Reshaping a nanobody against SecB

The starting design is a nanobody that lays its CDR3 loop along a strand of SecB, a protein-export chaperone from Alphaproteobacteria, while CDR2 rests against nearby helices.

Target sequence: MSDETENTPAEKADATEATTETTAANEGVQIGIIGQYIKDLSFENPTPAQTLQRLSKEQPAMDINVNLNARGVGEDVYEVDLKITTTAKVGDDTAFVTELVYSGLFAAKNLPENTLQPFLMIEAPRMLFPFARRIIADVTRDGGFPPLMLEPIDFGALYQQQMQAAQEQATPTDDVVVN

Starting design: QVQLQESGGGLVQAGGSLRLSCAASGNIGLFLYTGWYRQAPGKERELVASIIFGFPPKYADSVKGRFTISRDNAKNTVYLQMNSLKPEDTAVYYCAAGGIDWNLNTGAVEADYAYWGQGTQVTVSS

Backbone model:
Amino acid sequence: MSDETENTPAEKADATEATTETTAANEGVQIGIIGQYIKDLSFENPTPAQTLQRLSKEQPAMDINVNLNARGVGEDVYEVDLKITTTAKVGDDTAFVTELVYSGLFAAKNLPENTLQPFLMIEAPRMLFPFARRIIADVTRDGGFPPLMLEPIDFGALYQQQMQAAQEQATPTDDVVVN
Amino acid sequence: QVQLQESGGGLVQAGGSLRLSCAASGNIGLFLYTGWYRQAPGKERELVASIIFGFPPKYADSVKGRFTISRDNAKNTVYLQMNSLKPEDTAVYYCAAGGIDWNLNTGAVEADYAYWGQGTQVTVSS
Repeated sequence: MSDETENTPAEKADATEATTETTAANEGVQIGIIGQYIKDLSFENPTPAQTLQRLSKEQPAMDINVNLNARGVGEDVYEVDLKITTTAKVGDDTAFVTELVYSGLFAAKNLPENTLQPFLMIEAPRMLFPFARRIIADVTRDGGFPPLMLEPIDFGALYQQQMQAAQEQATPTDDVVVN
Repeated sequence: QVQLQESGGGLVQAGGSLRLSCAASGNIGLFLYTGWYRQAPGKERELVASIIFGFPPKYADSVKGRFTISRDNAKNTVYLQMNSLKPEDTAVYYCAAGGIDWNLNTGAVEADYAYWGQGTQVTVSS
């Protein structure tokens, strides 16, 4: 009874399609993380004694900048940099500055173009972000501040926004700038 | 060491067509950003056309509707099809390629040019 589906004429047609699809799906696609690492980390705390006294009385204003860089560095090998800069200010004075470039080296052999782009711009930074988040929290804590816990980033939503803006720019009469 | 090689330049009459090619040497991976630039004598280098991996092409206003940038990933080659050429298109055409730099706060996507070609001359006679 369990083998009836396997012996039907539909199984013959399904086996042909499955064989073709299985062969195509298995040929040469390789995705992996070769390594991940800090490329750059700096923390500046210019006036720690004065800053610690002020922060017992005032809340700092935070400015966080996030940048994603992606490049080919070998055959089917890509480097993705997640750069995060944090600046904490009390009034006009700088309490601290953190700069982190956290990077991953990815193999994406035989990956179709329409799959490679979202991998590099969504999946790779999504994989890197939790590590970057922890490093920022740890370095700010070690600097004598409450740990700075970065909010989650929805890389998928940001990619969708960029895709939509790029399609609008492709129209003959539309010259739209995306933020 | 990666080098970009432009080809397809030359002399053509006004109204004619040329196709430029840009190919990379070596074992470098897929370029995520490629652009064509041109520099006429006595003028600054200007962007003509660019393509960011997976996004629609972008063109300078002066070439829209006449020039088309395209890409052959299997050959790691980028093309610039130039139609309805004018004498003002006379310039040295340069290929530039590299990665992308995406600012997630502003949404801006910019080129991270790592490689430039030596240029190919295009001359359009009146």

The binder's Ile100, Trp102 and Leu104 form backbone hydrogen bonds with the target's Ala70, Leu68 and Val66, and their side chains reach the helices. Numbering runs sequentially along each chain and follows no antibody scheme.

Every structure and outcome here is a computed prediction, not a laboratory measurement. Each round makes changes to the reference, the best binder so far, and they carry forward only where stated.

1. Problem: Does Leu32→Trp/Asp101→Thr improve or worsen predicted binding? Leu32 touches the target's Ala70 and Leu120, and Asp101 hydrogen-bonds to its Asn67. Solution: Predicted binding worsens. In a different pose, Trp32 meets target Asn69 and bonds to the Ala70 backbone, while Thr101 keeps the Asn67 bond. Tryptophan's bulk may force the move, but neither change is tested alone.

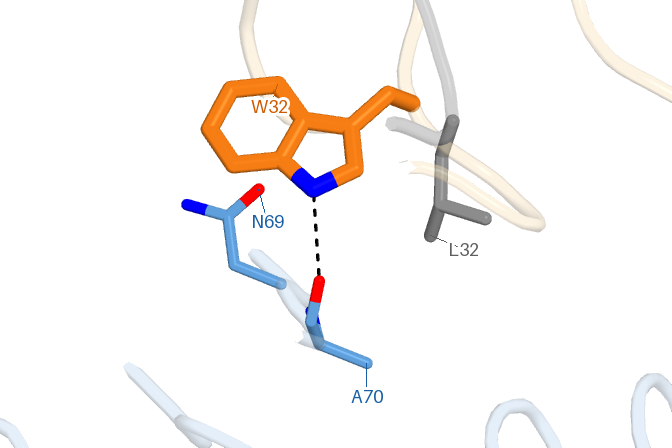
Leu32→Trp near target Asn69 and Ala70, with the old binder overlaid on the new pose (old side chain gray, new orange, target blue). Here and below, any dashes link polar atoms that lie close in one sampled model; the text counts only contacts that most of the models share.

2. Problem: Would one expect Val109→Ile to bind less well than the reference? Val109 only grazes target Gln162. Solution: No, better binding is predicted. Ile109 settles against Gln162, and the binder's Ile100 gains packing with target Ala70. The extra methyl group probably fills a small gap. This becomes the reference.

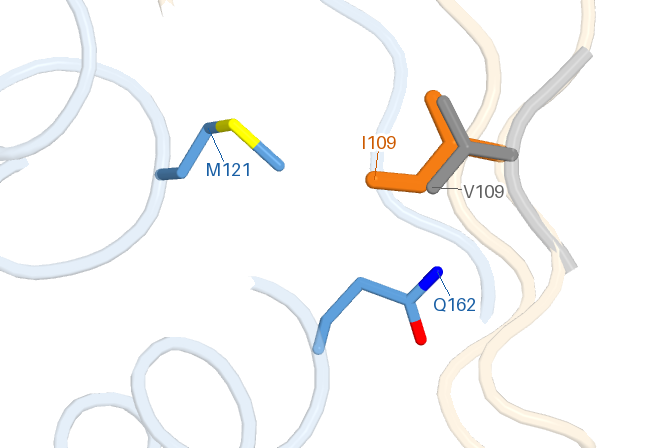
Val109→Ile beside target Met121 and Gln162.

3. Problem: Is Asp101→Asn expected to keep, gain or lose binding? Asp101 hydrogen-bonds to target Asn67. Solution: It is predicted to lose a great deal. Asn101 touches Asn67 without that bond, and the pose shifts, separating the binder's Pro56 from target Ala170, among other losses. The shift may matter more than the missing charge.

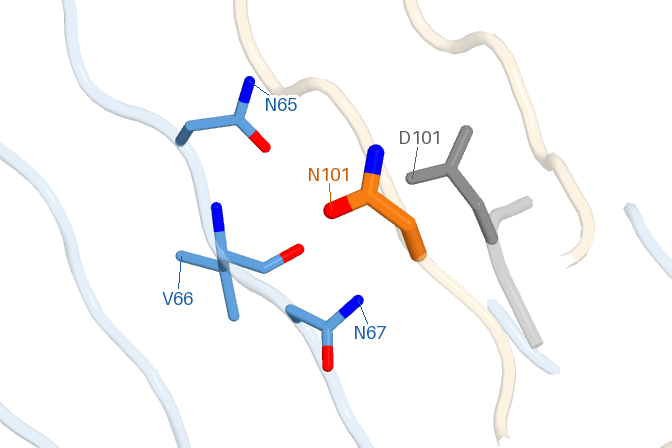
Asp101→Asn near target Asn65, Val66 and Asn67, with the old binder overlaid on the new pose.

4. Problem: Does Phe55→Glu/Trp102→Tyr weaken modelled binding? Phe55 rests on the target's Gln117, Gln162, Met163 and Ala166, and Trp102 on its Leu68, Met121, Leu158 and Tyr159. Solution: Yes, severely, in the prediction. The binder docks differently: Glu55 retains only Met163, and Tyr102 switches backbone partners from target Leu68 to Val66. Adding charge and shrinking a ring probably suit this largely nonpolar surface poorly.

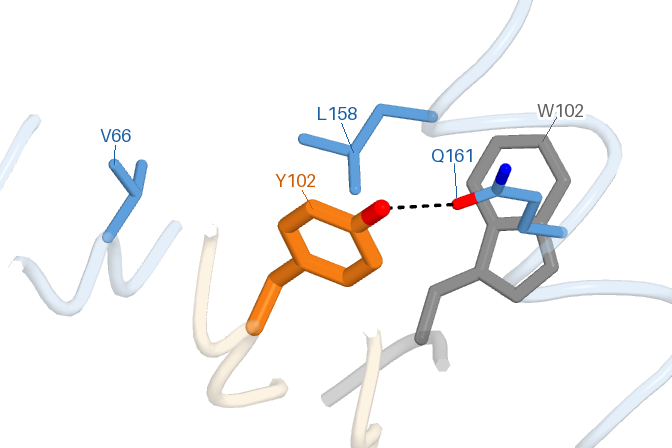
Trp102→Tyr near target Val66, Leu158 and Gln161, with the old binder overlaid on the new pose.

5. Problem: Does Phe53→Asn help or hurt? Phe53 lies against target Glu113, Leu116 and Gln117. Solution: It hurts predicted binding badly. The binder cannot be placed reliably, so there are no new contacts to interpret. The ring may help seat this version of the design.

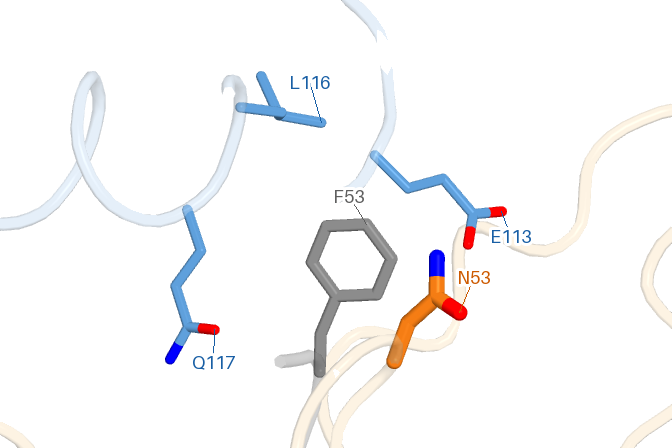
Phe53→Asn near target Glu113, Leu116 and Gln117, with the variant overlaid on the earlier pose.

6. Problem: Is Leu30→Thr/Asp112→Ser predicted to bind less well than the reference? Leu30 touches target Tyr78, while Asp112 hydrogen-bonds to target Asn69 and forms a salt bridge with target Arg71. Solution: No, comparable binding is expected. Thr30 adds a hydrogen bond to Tyr78, and Ser112 keeps the Asn69 bond without the salt bridge. Gain and loss may cancel.

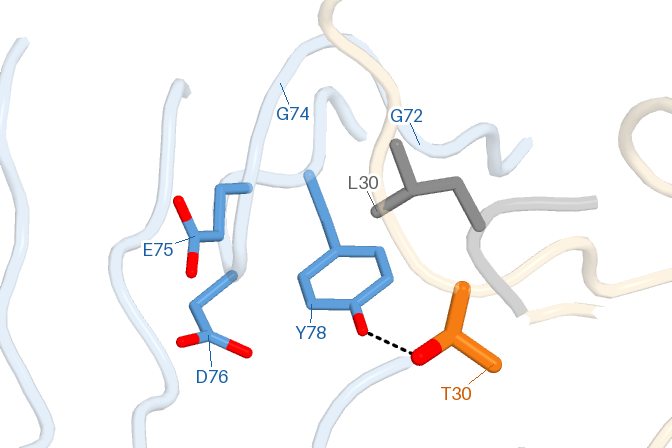
Leu30→Thr near target Gly72, Gly74 and Tyr78.

7. Problem: Is Leu30→Ser/Tyr113→Ile expected to keep, gain or lose binding? Leu30 leans on target Tyr78, and the binder's Tyr113 has no lasting target contact. Solution: A gain is predicted, and both changes enter the reference. Ser30 only brushes target Gly72 and Tyr78, and Ile113 finds no steady partner, so the contacts do not explain it.

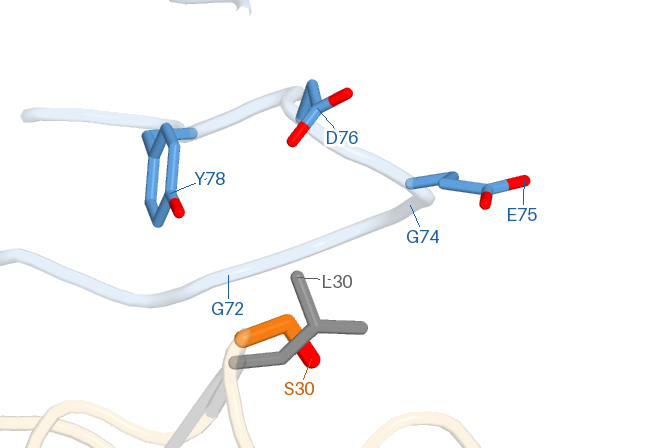
Leu30→Ser near target Gly72, Gly74 and Tyr78.

8. Problem: Does Tyr59→Ser/Gly99→Arg weaken computed binding? Tyr59 makes no consistent target contact, and Gly99 skims target Ala70 and Arg71. Solution: Yes, predicted binding falls sharply. Ser59 remains unengaged, while Arg99 presses against target Arg71. The pose shifts, and the binder's Asp112 loses its bond to target Asn69. Repulsion between the arginines plausibly contributes.

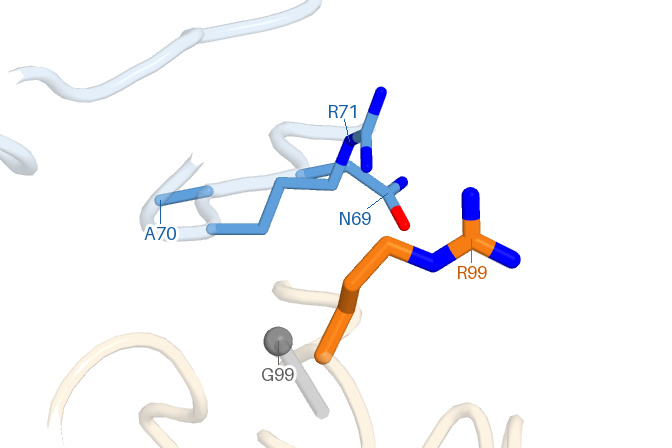
Gly99→Arg beside target Asn69, Ala70 and Arg71.

9. Problem: Is predicted binding better or worse with Asp101→Leu/Trp102→Val? Asp101 bonds to target Asn67, and Trp102 spans target Leu68, Met121, Leu158 and Tyr159. Solution: Worse, as modelled. Leu101 touches Asn67 without the hydrogen bond. Val102 keeps its backbone pairing and packing with Leu68, but seems too short to reach the helices.

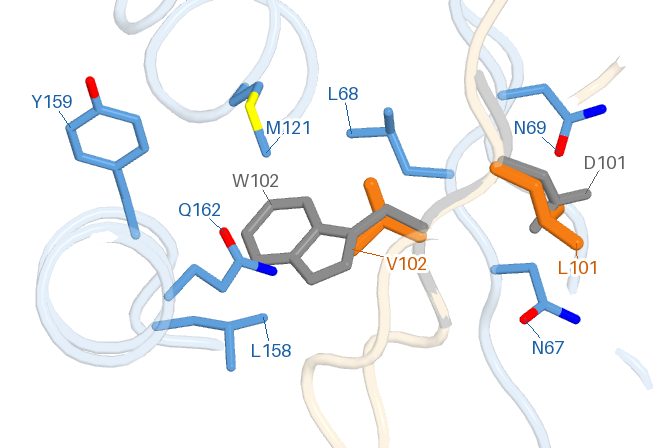
Asp101→Leu/Trp102→Val among target Asn67, Leu68, Met121, Leu158 and Tyr159.

10. Problem: Would Asp101→His/Gly107→Leu be expected to bind less well than the reference? Asp101 bonds to target Asn67, and the Gly107 backbone to target Gln162. Solution: No, similar binding is predicted. His101 bonds to target Asn67 and Asn69, while Leu107 keeps the backbone bond and reaches target Leu158 and Gln161. The binder's Ile100 loses its backbone bond to Asn69, perhaps offsetting these additions.

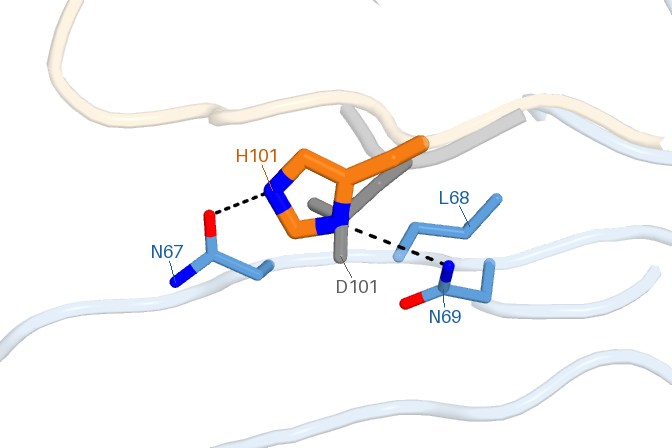
Asp101→His beside target Asn67, Leu68 and Asn69.

11. Problem: Is Asp101→Asn predicted to keep, gain or lose binding now that the reference carries Ser30 and Ile113? Asp101 still bonds to target Asn67. Solution: It is expected to keep it. Asn101 only grazes target Asn67, Leu68 and Asn69, so the bond seems dispensable here. The contrast with round 3 suggests that the effect depends on the surrounding design.

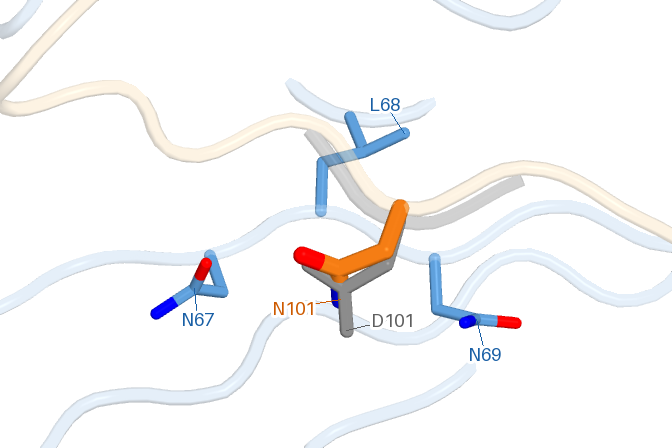
Asp101→Asn beside target Asn67, Leu68 and Asn69.

12. Problem: Does Ser30→Asn weaken modelled binding? Ser30 lightly touches target Gly72 and Tyr78. Solution: No, predicted binding looks unaffected. Asn30 also just brushes Tyr78, so exchanging small polar residues probably alters little here.

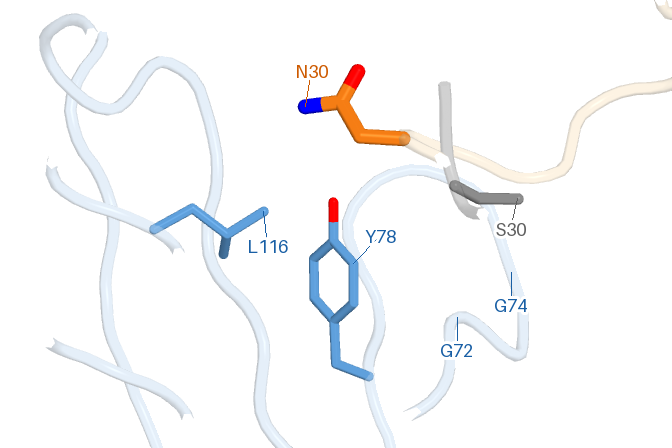
Ser30→Asn near target Gly72, Gly74, Tyr78 and Leu116.

13. Problem: Does Ser30→Asn/Phe55→Tyr improve or worsen computed binding? Ser30 skims target Gly72 and Tyr78, while Phe55 covers target Gln117, Gln162, Met163 and Ala166. Solution: Neither; the prediction is neutral. Tyr55 keeps those partners, probably because the ring survives. Asn30 hydrogen-bonds to target Tyr78 and the Gly74 backbone, with no evident net benefit.

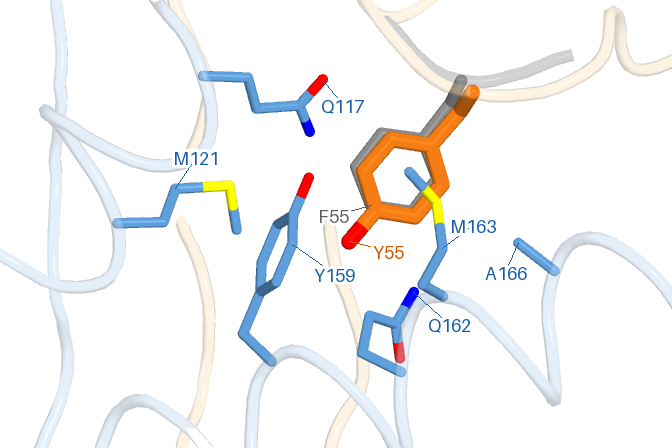
Phe55→Tyr among target Gln117, Gln162, Met163 and Ala166.

14. Problem: Is Leu32→Gly/Phe53→Asn expected to bind less well than the reference? Leu32 contacts target Ala70, Arg71 and Leu120, and Phe53 contacts target Glu113, Leu116 and Gln117. Solution: No, better binding is predicted, and the pair joins the reference. Gly32 grazes Gln117, Asn53 rests against it, and the binder's Asn103 gains a backbone bond to target Asn67. Since Phe53→Asn alone fares badly on an earlier reference, removing the leucine side chain may let the asparagine settle.

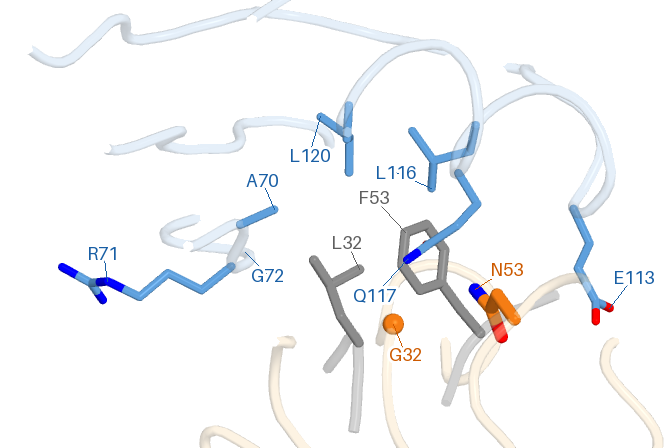
Leu32→Gly/Phe53→Asn near target Ala70, Arg71, Glu113, Leu116, Gln117 and Leu120.

15. Problem: Is Ile51→Leu/Leu104→Gly expected to keep, gain or lose binding? Ile51 has no steady target partner, and Leu104 nestles among target Val66, Phe155 and Leu158. Solution: A loss is predicted. Leu51 stays unengaged, and Gly104 retains only the backbone pairing with Val66. Uncovering this nonpolar patch is the likely cost, although the changes are not tested separately.

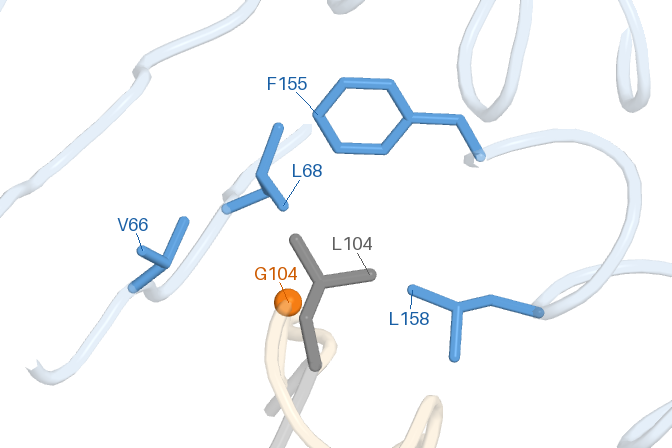
Leu104→Gly among target Val66, Leu68, Phe155 and Leu158.

16. Problem: Does Ile100→Trp/Trp102→Met weaken modelled binding? Ile100 sits on target Ala70 and Met121, and Trp102 on target Leu68, Met121, Leu158 and Tyr159. Solution: Yes, according to the prediction. The pose shifts, though the backbone pairing holds. Trp100 adds Leu68, while Met102 trades the old ring's packing for target Gln162. A tryptophan at 100 apparently cannot replace the one at 102.

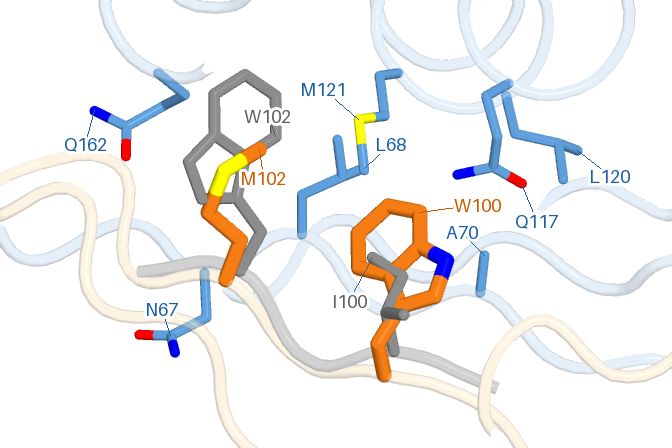
Ile100→Trp/Trp102→Met near target Leu68, Ala70, Met121 and Gln162.

The best design comes from round 14 and carries Leu30→Ser/Leu32→Gly/Phe53→Asn/Val109→Ile/Tyr113→Ile. It is predicted to bind far better than the start, with a confidently modelled interface.

Final design: QVQLQESGGGLVQAGGSLRLSCAASGNIGSFGYTGWYRQAPGKERELVASIINGFPPKYADSVKGRFTISRDNAKNTVYLQMNSLKPEDTAVYYCAAGGIDWNLNTGAIEADIAYWGQGTQVTVSS

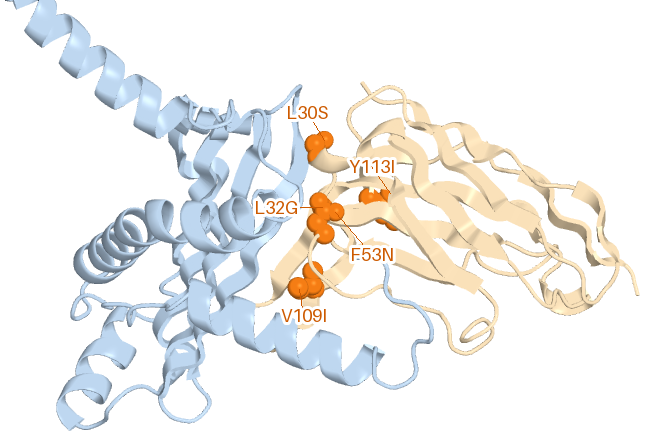
The final complex, with SecB pale blue, the binder pale orange and side chains that differ from the start as orange spheres.

So what does SecB want from a binder? The predictions favor a CDR3 that pairs with the target strand from Val66 to Ala70 and extends nonpolar side chains toward the helices. On the binder, that means isoleucine at 100, tryptophan at 102 and leucine at 104, supported by isoleucine at 109 and an aromatic ring at 55.

Binder position 30 accepts small polar residues, while the tolerance of 101 depends on context. Glycine at 32 and asparagine at 53 are favored as a pair. Though the evidence comes from combined changes, the predictions argue against shrinking 102 or 104, enlarging 32, placing an acid at 55, or bringing a positive charge beside the target's Arg71.